# Redesigning a minibinder for a putative dihydroneopterin aldolase

The target is a putative dihydroneopterin aldolase from Ferrimicrobium.

Target sequence: MSDVIEIARIELMTHVGLTEAERSTPQPIVIGIRLILDIERGQRDYLGATFDYAVIDRVIPTALMPAPRLLETLAERIIDGIVRDADCTRVDTIEVSVTKCKPPLELICDGVTVTLATQLRDDSAAAQS

Starting binder: SSSPLVFFLHLRAEDREEAVEKAREEVEAALRREIELSRSEEERRRYERKLDAALEGFDYWIRRVKRNPKSGGYLVIIRIR

Here is the predicted structure of the unmutated complex.
Amino acid sequence: MSDVIEIARIELMTHVGLTEAERSTPQPIVIGIRLILDIERGQRDYLGATFDYAVIDRVIPTALMPAPRLLETLAERIIDGIVRDADCTRVDTIEVSVTKCKPPLELICDGVTVTLATQLRDDSAAAQS
Amino acid sequence: SSSPLVFFLHLRAEDREEAVEKAREEVEAALRREIELSRSEEERRRYERKLDAALEGFDYWIRRVKRNPKSGGYLVIIRIR
């Protein structure tokens, strides 16, 4: 059984895209982050039992510099930033989604979403301690 | 709508004053574009209110980015209530 922390629907206007025309004006994107982890239960209320999601305020700005061309690149940078800047010892998987709300398509849709997931550990690693 | 709208802009400018002015121009242009691209009346009104708010003023945070020493790089974060 795994617990989840979700930072849902981070709405941003920023530069992203393959073409110069697309990148020239900020556009709406939505970022979602899911952390699959073991939250320590039955402990008194303290931060060490969980994941400090406040790190996202540092990770997101860094991931946007330089302006990404691909949504996949932005998602990968966010995952990498979380791994670099946060205590992930309890984290099994980081899942990041990035949605381009107005993709440059002739078809009308609610957006194009890329979701990347990185497994940081498995059940055998957690059991070894 | 009551939700703030946040911009993350990276800009080239000669100094902080120019960076803020470019950021203002980019925010206005982006909001006018989103008004044109709106797919519903609700969406259009949201962006119209954000444009009005932005023209009255907005909170911003700015830092110099030293990746390219020949040109001034800036990160400007703008929050529109």

Nothing here is measured: every structure and every change in binding is a model's prediction.

## Trial 1: E34D and L37I

In the binder's first helix, E34 rests against target P28 and forms a salt bridge with target K102, which binder L37 only grazes. With both substitutions, computed binding goes down sharply. D34 keeps the salt bridge but loses P28, suggesting that reach matters beyond charge, although L37I may contribute.

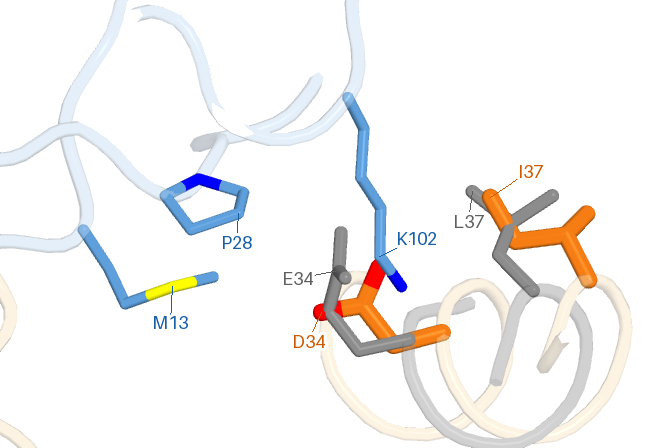
E34D and L37I near target M13, P28 and K102, with old side chains gray, new ones orange and target residues blue. Throughout, dashed lines are the polar contacts of just the one model drawn; the text goes by what most predictions agree on, which may be fewer bonds.

## Trial 2: F7V

F7, on the binder's first strand, lies against target M13 and P26. Computed binding holds about level, and the substitution is not kept. Valine reaches both partners, so the ring seems dispensable, though binder V6 loses contact with target L12.

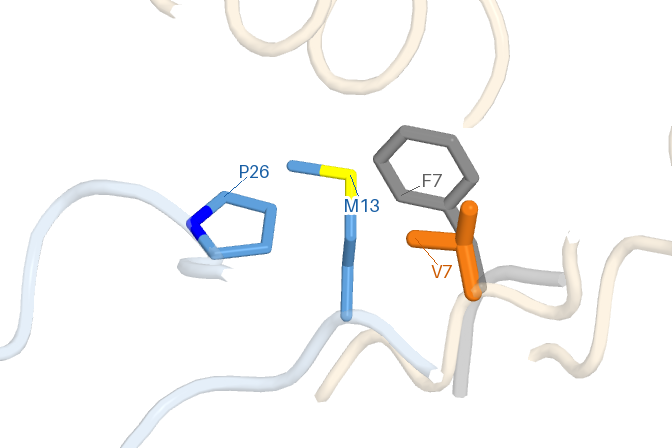
F7V beside target M13 and P26.

## Trial 3: F7A, E34A and R39K

Binder F7 touches target M13 and P26, and E34 meets target P28 and K102. The binder's loop residue R39 leans on K102 and hydrogen-bonds to the backbone of target C109. Computed binding goes down steeply. The model cannot place this variant reliably, so contacts cannot explain the loss.

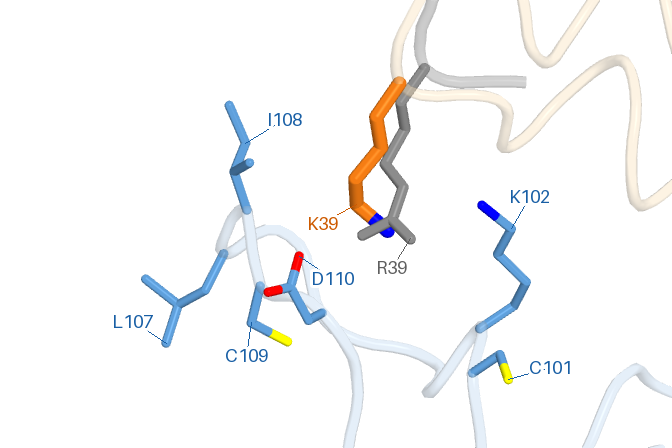
R39K near target C101, K102, C109 and D110.

## Trial 4: A30D

A30, in the binder's first helix, sits against target P26. Aspartate sends computed binding down. It still touches P26, but binder E34 loses target P28. A larger, charged side chain probably fits poorly beside the nonpolar proline ring.

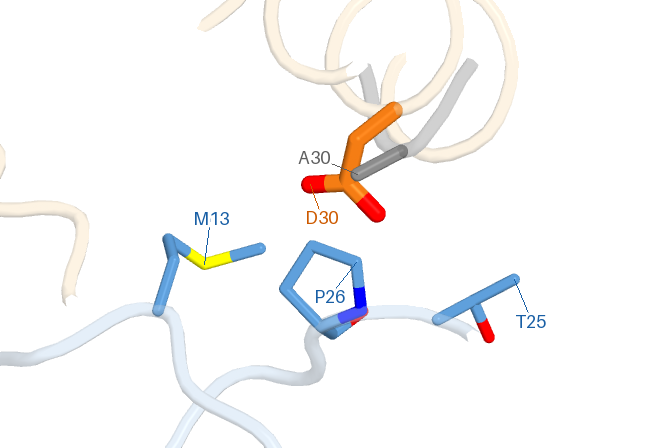
A30D with target M13, T25 and P26.

## Trial 5: E34L

Leucine replaces the binder glutamate that touches target P28 and pairs with target K102. Computed binding is essentially unchanged, and E34 stays. L34 contacts target M13, P28 and K102, while binder R39 gains a salt bridge to target D110. These gains plausibly offset the lost charge pair.

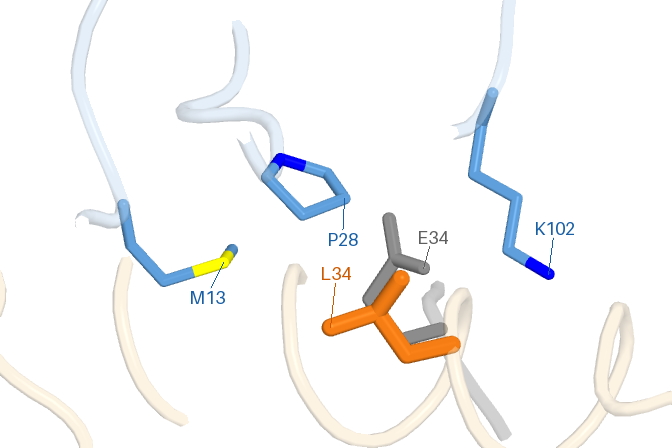
E34L among target M13, P28 and K102.

## Trial 6: E34K and R67I

Binder E34 engages target P28 and K102, while R67, on the second strand, brushes target P66. Computed binding goes far down, and no dependable pose emerges. Repulsion between the new lysine and K102 is plausible, but this trial cannot separate the two substitutions.

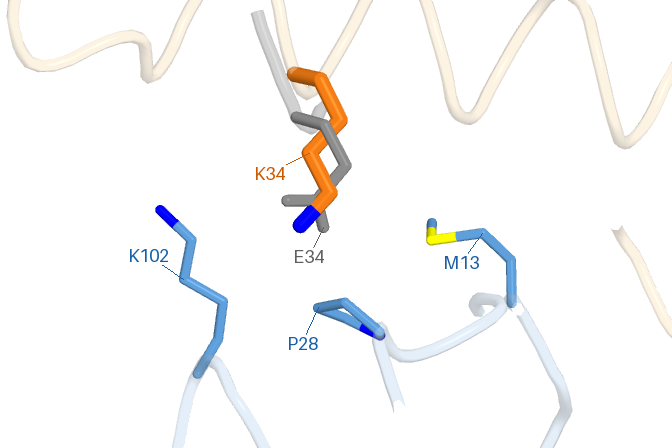
E34K near target M13, P28 and K102.

## Trial 7: R39E

Binder R39 lies along target K102 and hydrogen-bonds to the target backbone at C109. With its charge reversed, computed binding goes down. E39 makes no lasting target contact, probably because glutamate is shorter and cannot donate a hydrogen bond to a backbone carbonyl.

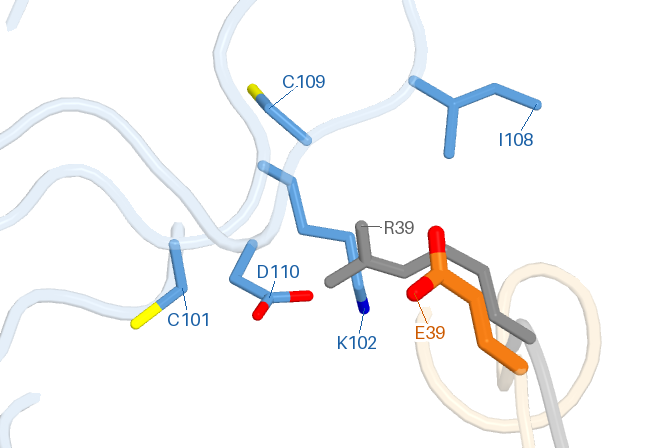
R39E near target K102, C109 and D110.

## Trial 8: F7M and F8N

Binder F7 touches target M13 and P26. Its neighbor F8 nestles against target L12, P61 and L64, while its backbone hydrogen-bonds to target M13 and T14. The pair takes computed binding down sharply. N8 preserves the hydrogen bonds but loses L12 and P61, and M7 loses P26. Strand pairing apparently needs support from nonpolar side chains, though neither substitution is isolated.

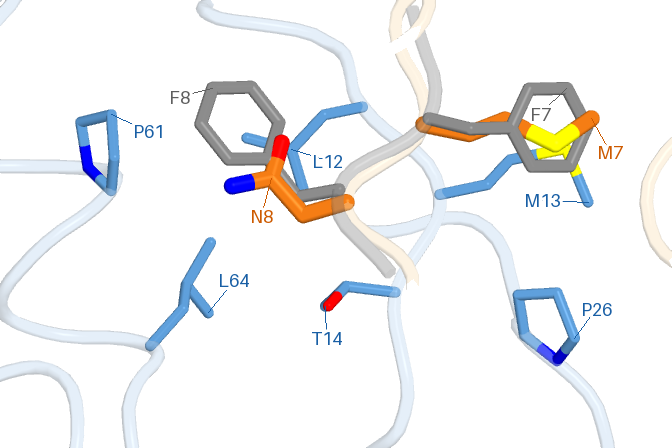
F7M and F8N with target L12, M13, T14, P26, P61 and L64.

## Trial 9: A30G

This substitution removes the methyl group of binder A30, which rests on target P26. Computed binding goes up, making this the best design so far. G30 only skims target M13, T25 and P26, and binder H10 loses target A67, so the contacts offer no obvious explanation. Together with A30D, the result suggests a tight spot where less bulk lets the helix settle.

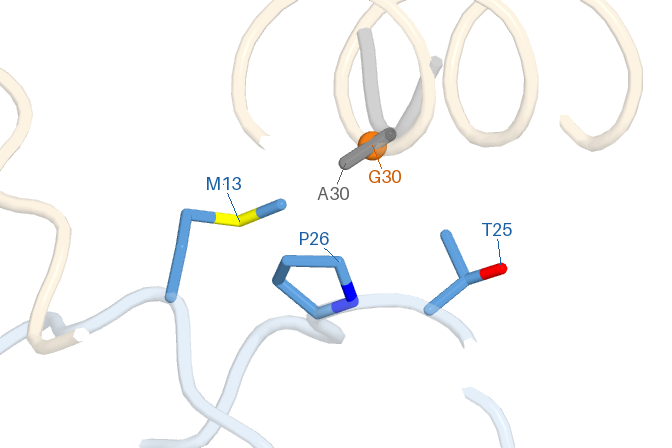
A30G beside target M13, T25 and P26.

## Trial 10: L5E, F7T and F8W

Along the binder's first strand, L5 now touches target E11 and M13, F7 touches target M13 and P26, and F8's ring meets target P61 and L64. Computed binding goes down heavily, with no trustworthy pose to inspect. An acid near E11, a polar threonine and a bulky tryptophan could each be responsible.

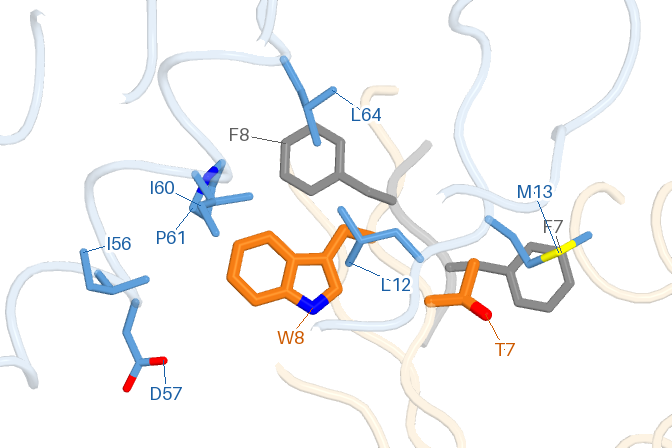
F8W and F7T near target L12, M13, P61 and L64.

## Trial 11: E34Y

Tyrosine replaces binder E34, the partner of target P28 and K102. Computed binding goes down by a wide margin. Y34 touches target Q27, P28 and K102 without a salt bridge, while binder L5 loses target E11 and binder R39 no longer lies against K102. Since leucine is tolerated in trial 5, the ring's bulk seems a likelier cause than lost charge alone.

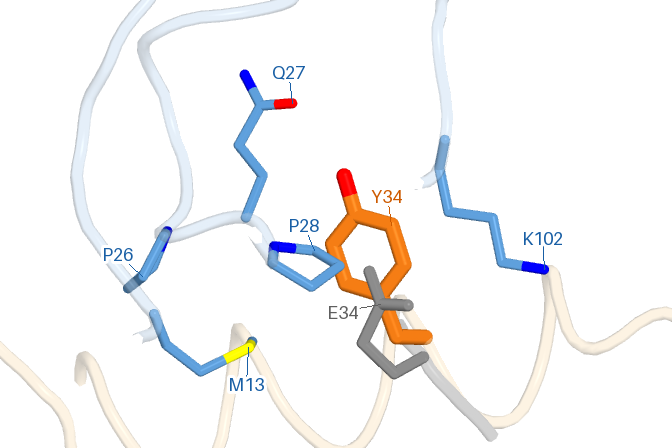
E34Y near target Q27, P28 and K102.

## Trial 12: F7Y and L9Y

Binder F7 and L9 both contact target P26, and F7 also meets target M13. The two tyrosines drive computed binding far down. The binder's placement is uncertain, so crowding or buried hydroxyl groups remain guesses.

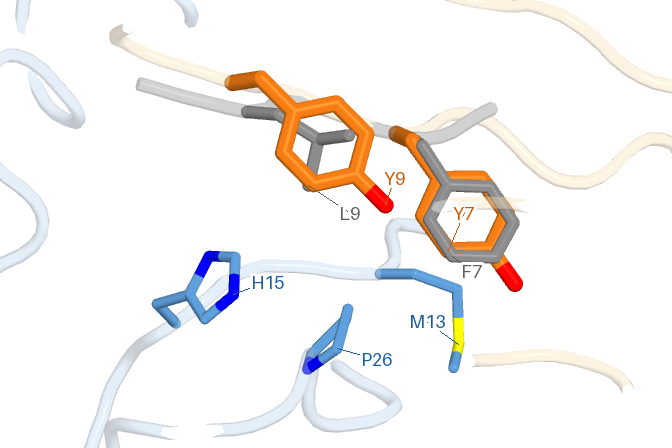
F7Y and L9Y with target M13, H15 and P26.

## Trial 13: E26L, R33Q and N68H

In the binder's first helix, E26 hydrogen-bonds to target H15 and touches target P26, while R33 rests on target T25. N68, on the binder's second strand, has no consistent partner. Computed binding goes up, and all three substitutions join A30G.

L26 lies against H15 and P26, binder L9 also reaches H15, Q33 grazes T25 and P26, and H68 meets target M65. More nonpolar contact around H15 may outweigh the lost hydrogen bond, but the credit belongs to the set.

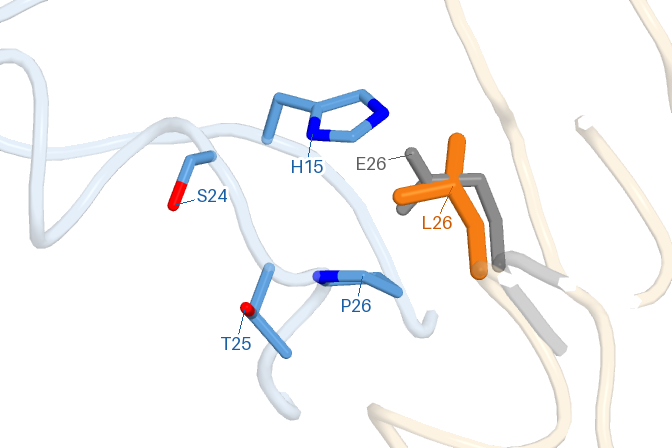
E26L beside target H15, S24, T25 and P26.

## Trial 14: F7L and R39H

Binder F7 spans target M13 and P26, and R39 holds target K102 and the C109 backbone. Against the best design so far, computed binding goes down sharply. L7 keeps only M13, H39 merely brushes K102, and binder L9 loses target H15. Histidine probably lacks arginine's reach, though the losses along the strand may matter too.

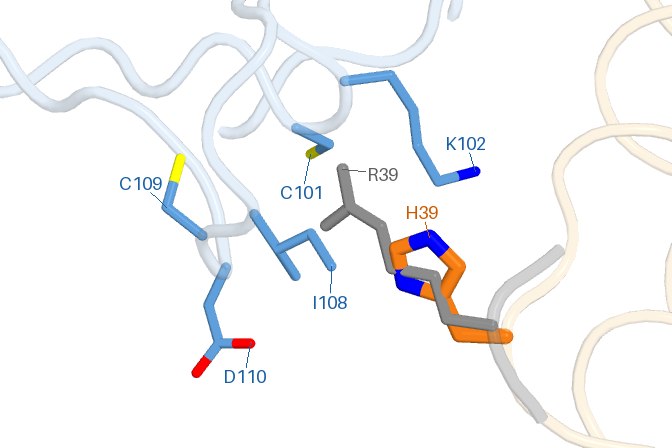
R39H near target C101, K102 and C109.

## Trial 15: L9N, E34I and R46Y

Binder L9 touches target H15 and P26. E34 contacts target P28 and forms a salt bridge with K102, while R46, in the binder's second helix, forms one with target E11. Computed binding goes down steeply. No reliable pose is available, but removing two charge pairs and a nonpolar contact together is plausibly costly.

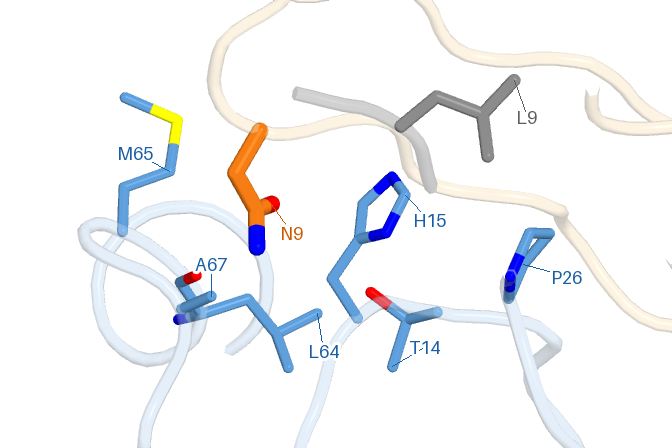
L9N, with the variant overlaid on the earlier design's pose, near target T14, H15 and P26.

## Trial 16: F8V and G73L

Binder F8 now touches target P61, L64 and M65, with backbone hydrogen bonds to target M13 and T14. G73, on the binder's third strand, has no stable target contact. Computed binding goes up, and both substitutions are carried forward.

V8 keeps the hydrogen bonds, P61 and L64, and trades M65 for target L12. L73 covers M65, and binder L75 shifts from M65 to P61. Binder H10 and Q33 gain target L64 and T25, respectively. Valine suits strands and leucine adds nonpolar surface, so either or both may improve the fit.

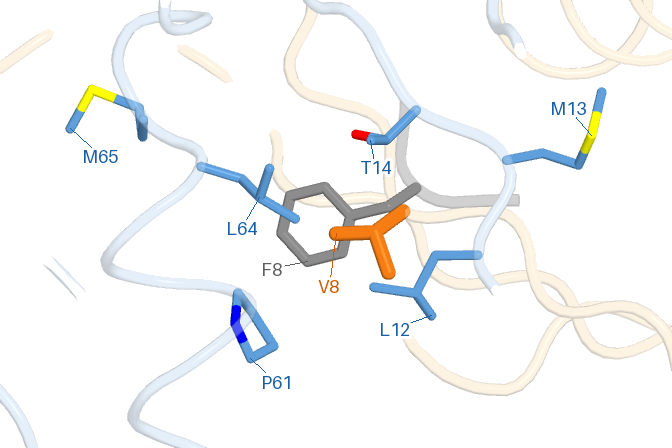
F8V among target L12, M13, T14, P61, L64 and M65.

## Trial 17: E34K

Binder E34, still against target P28 and paired with K102, becomes lysine, this time as the only substitution. Computed binding goes far down. K34 just grazes target M13. Binder V8 loses target L12 and P61, and binder L26 loses target H15, although binder H10 gains contact and a backbone hydrogen bond with H15. Repulsion from K102 probably unsettles the wider interface.

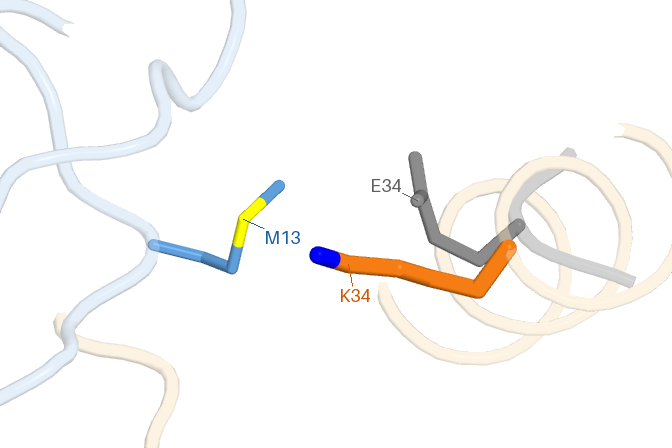
E34K near target M13, with the old binder overlaid on the new pose.

## What this target wants

The best design overall comes from trial 16 and carries F8V, E26L, A30G, R33Q, N68H and G73L. Its computed binding is far above the starting design's, and its interface is predicted with confidence.

Final binder: SSSPLVFVLHLRAEDREEAVEKARELVEAGLRQEIELSRSEEERRRYERKLDAALEGFDYWIRRVKRHPKSGLYLVIIRIR

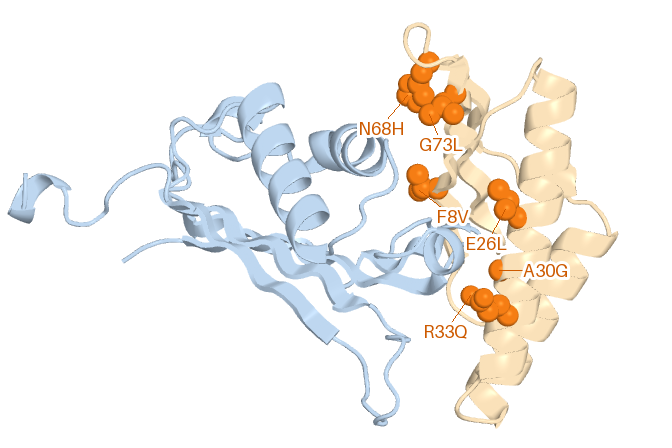
The final complex, with the target pale blue, the binder pale orange and side chains that differ from the start as orange spheres.

The predictions favor a binder strand that pairs with target M13 through the backbone at positions 6 and 8, with nonpolar side chains from 5 through 9. Phenylalanine or valine serves at 7 and 8. They also favor glycine at binder position 30, facing target P26. Leucines at 26 and 73, against target H15 and M65, belong to successful combinations but are untested alone.

At the charged edge, the favored binder keeps E34 and E43 paired with target K102, R46 paired with target E11, and R39 hydrogen-bonded to the target backbone at C101 and C109. Leucine is also tolerated at 34.

The predictions argue against lysine or tyrosine at binder position 34, aspartate at 30 and glutamate at 39. Polar residues or larger rings along the first strand also look unfavorable, though that evidence comes only from combined substitutions.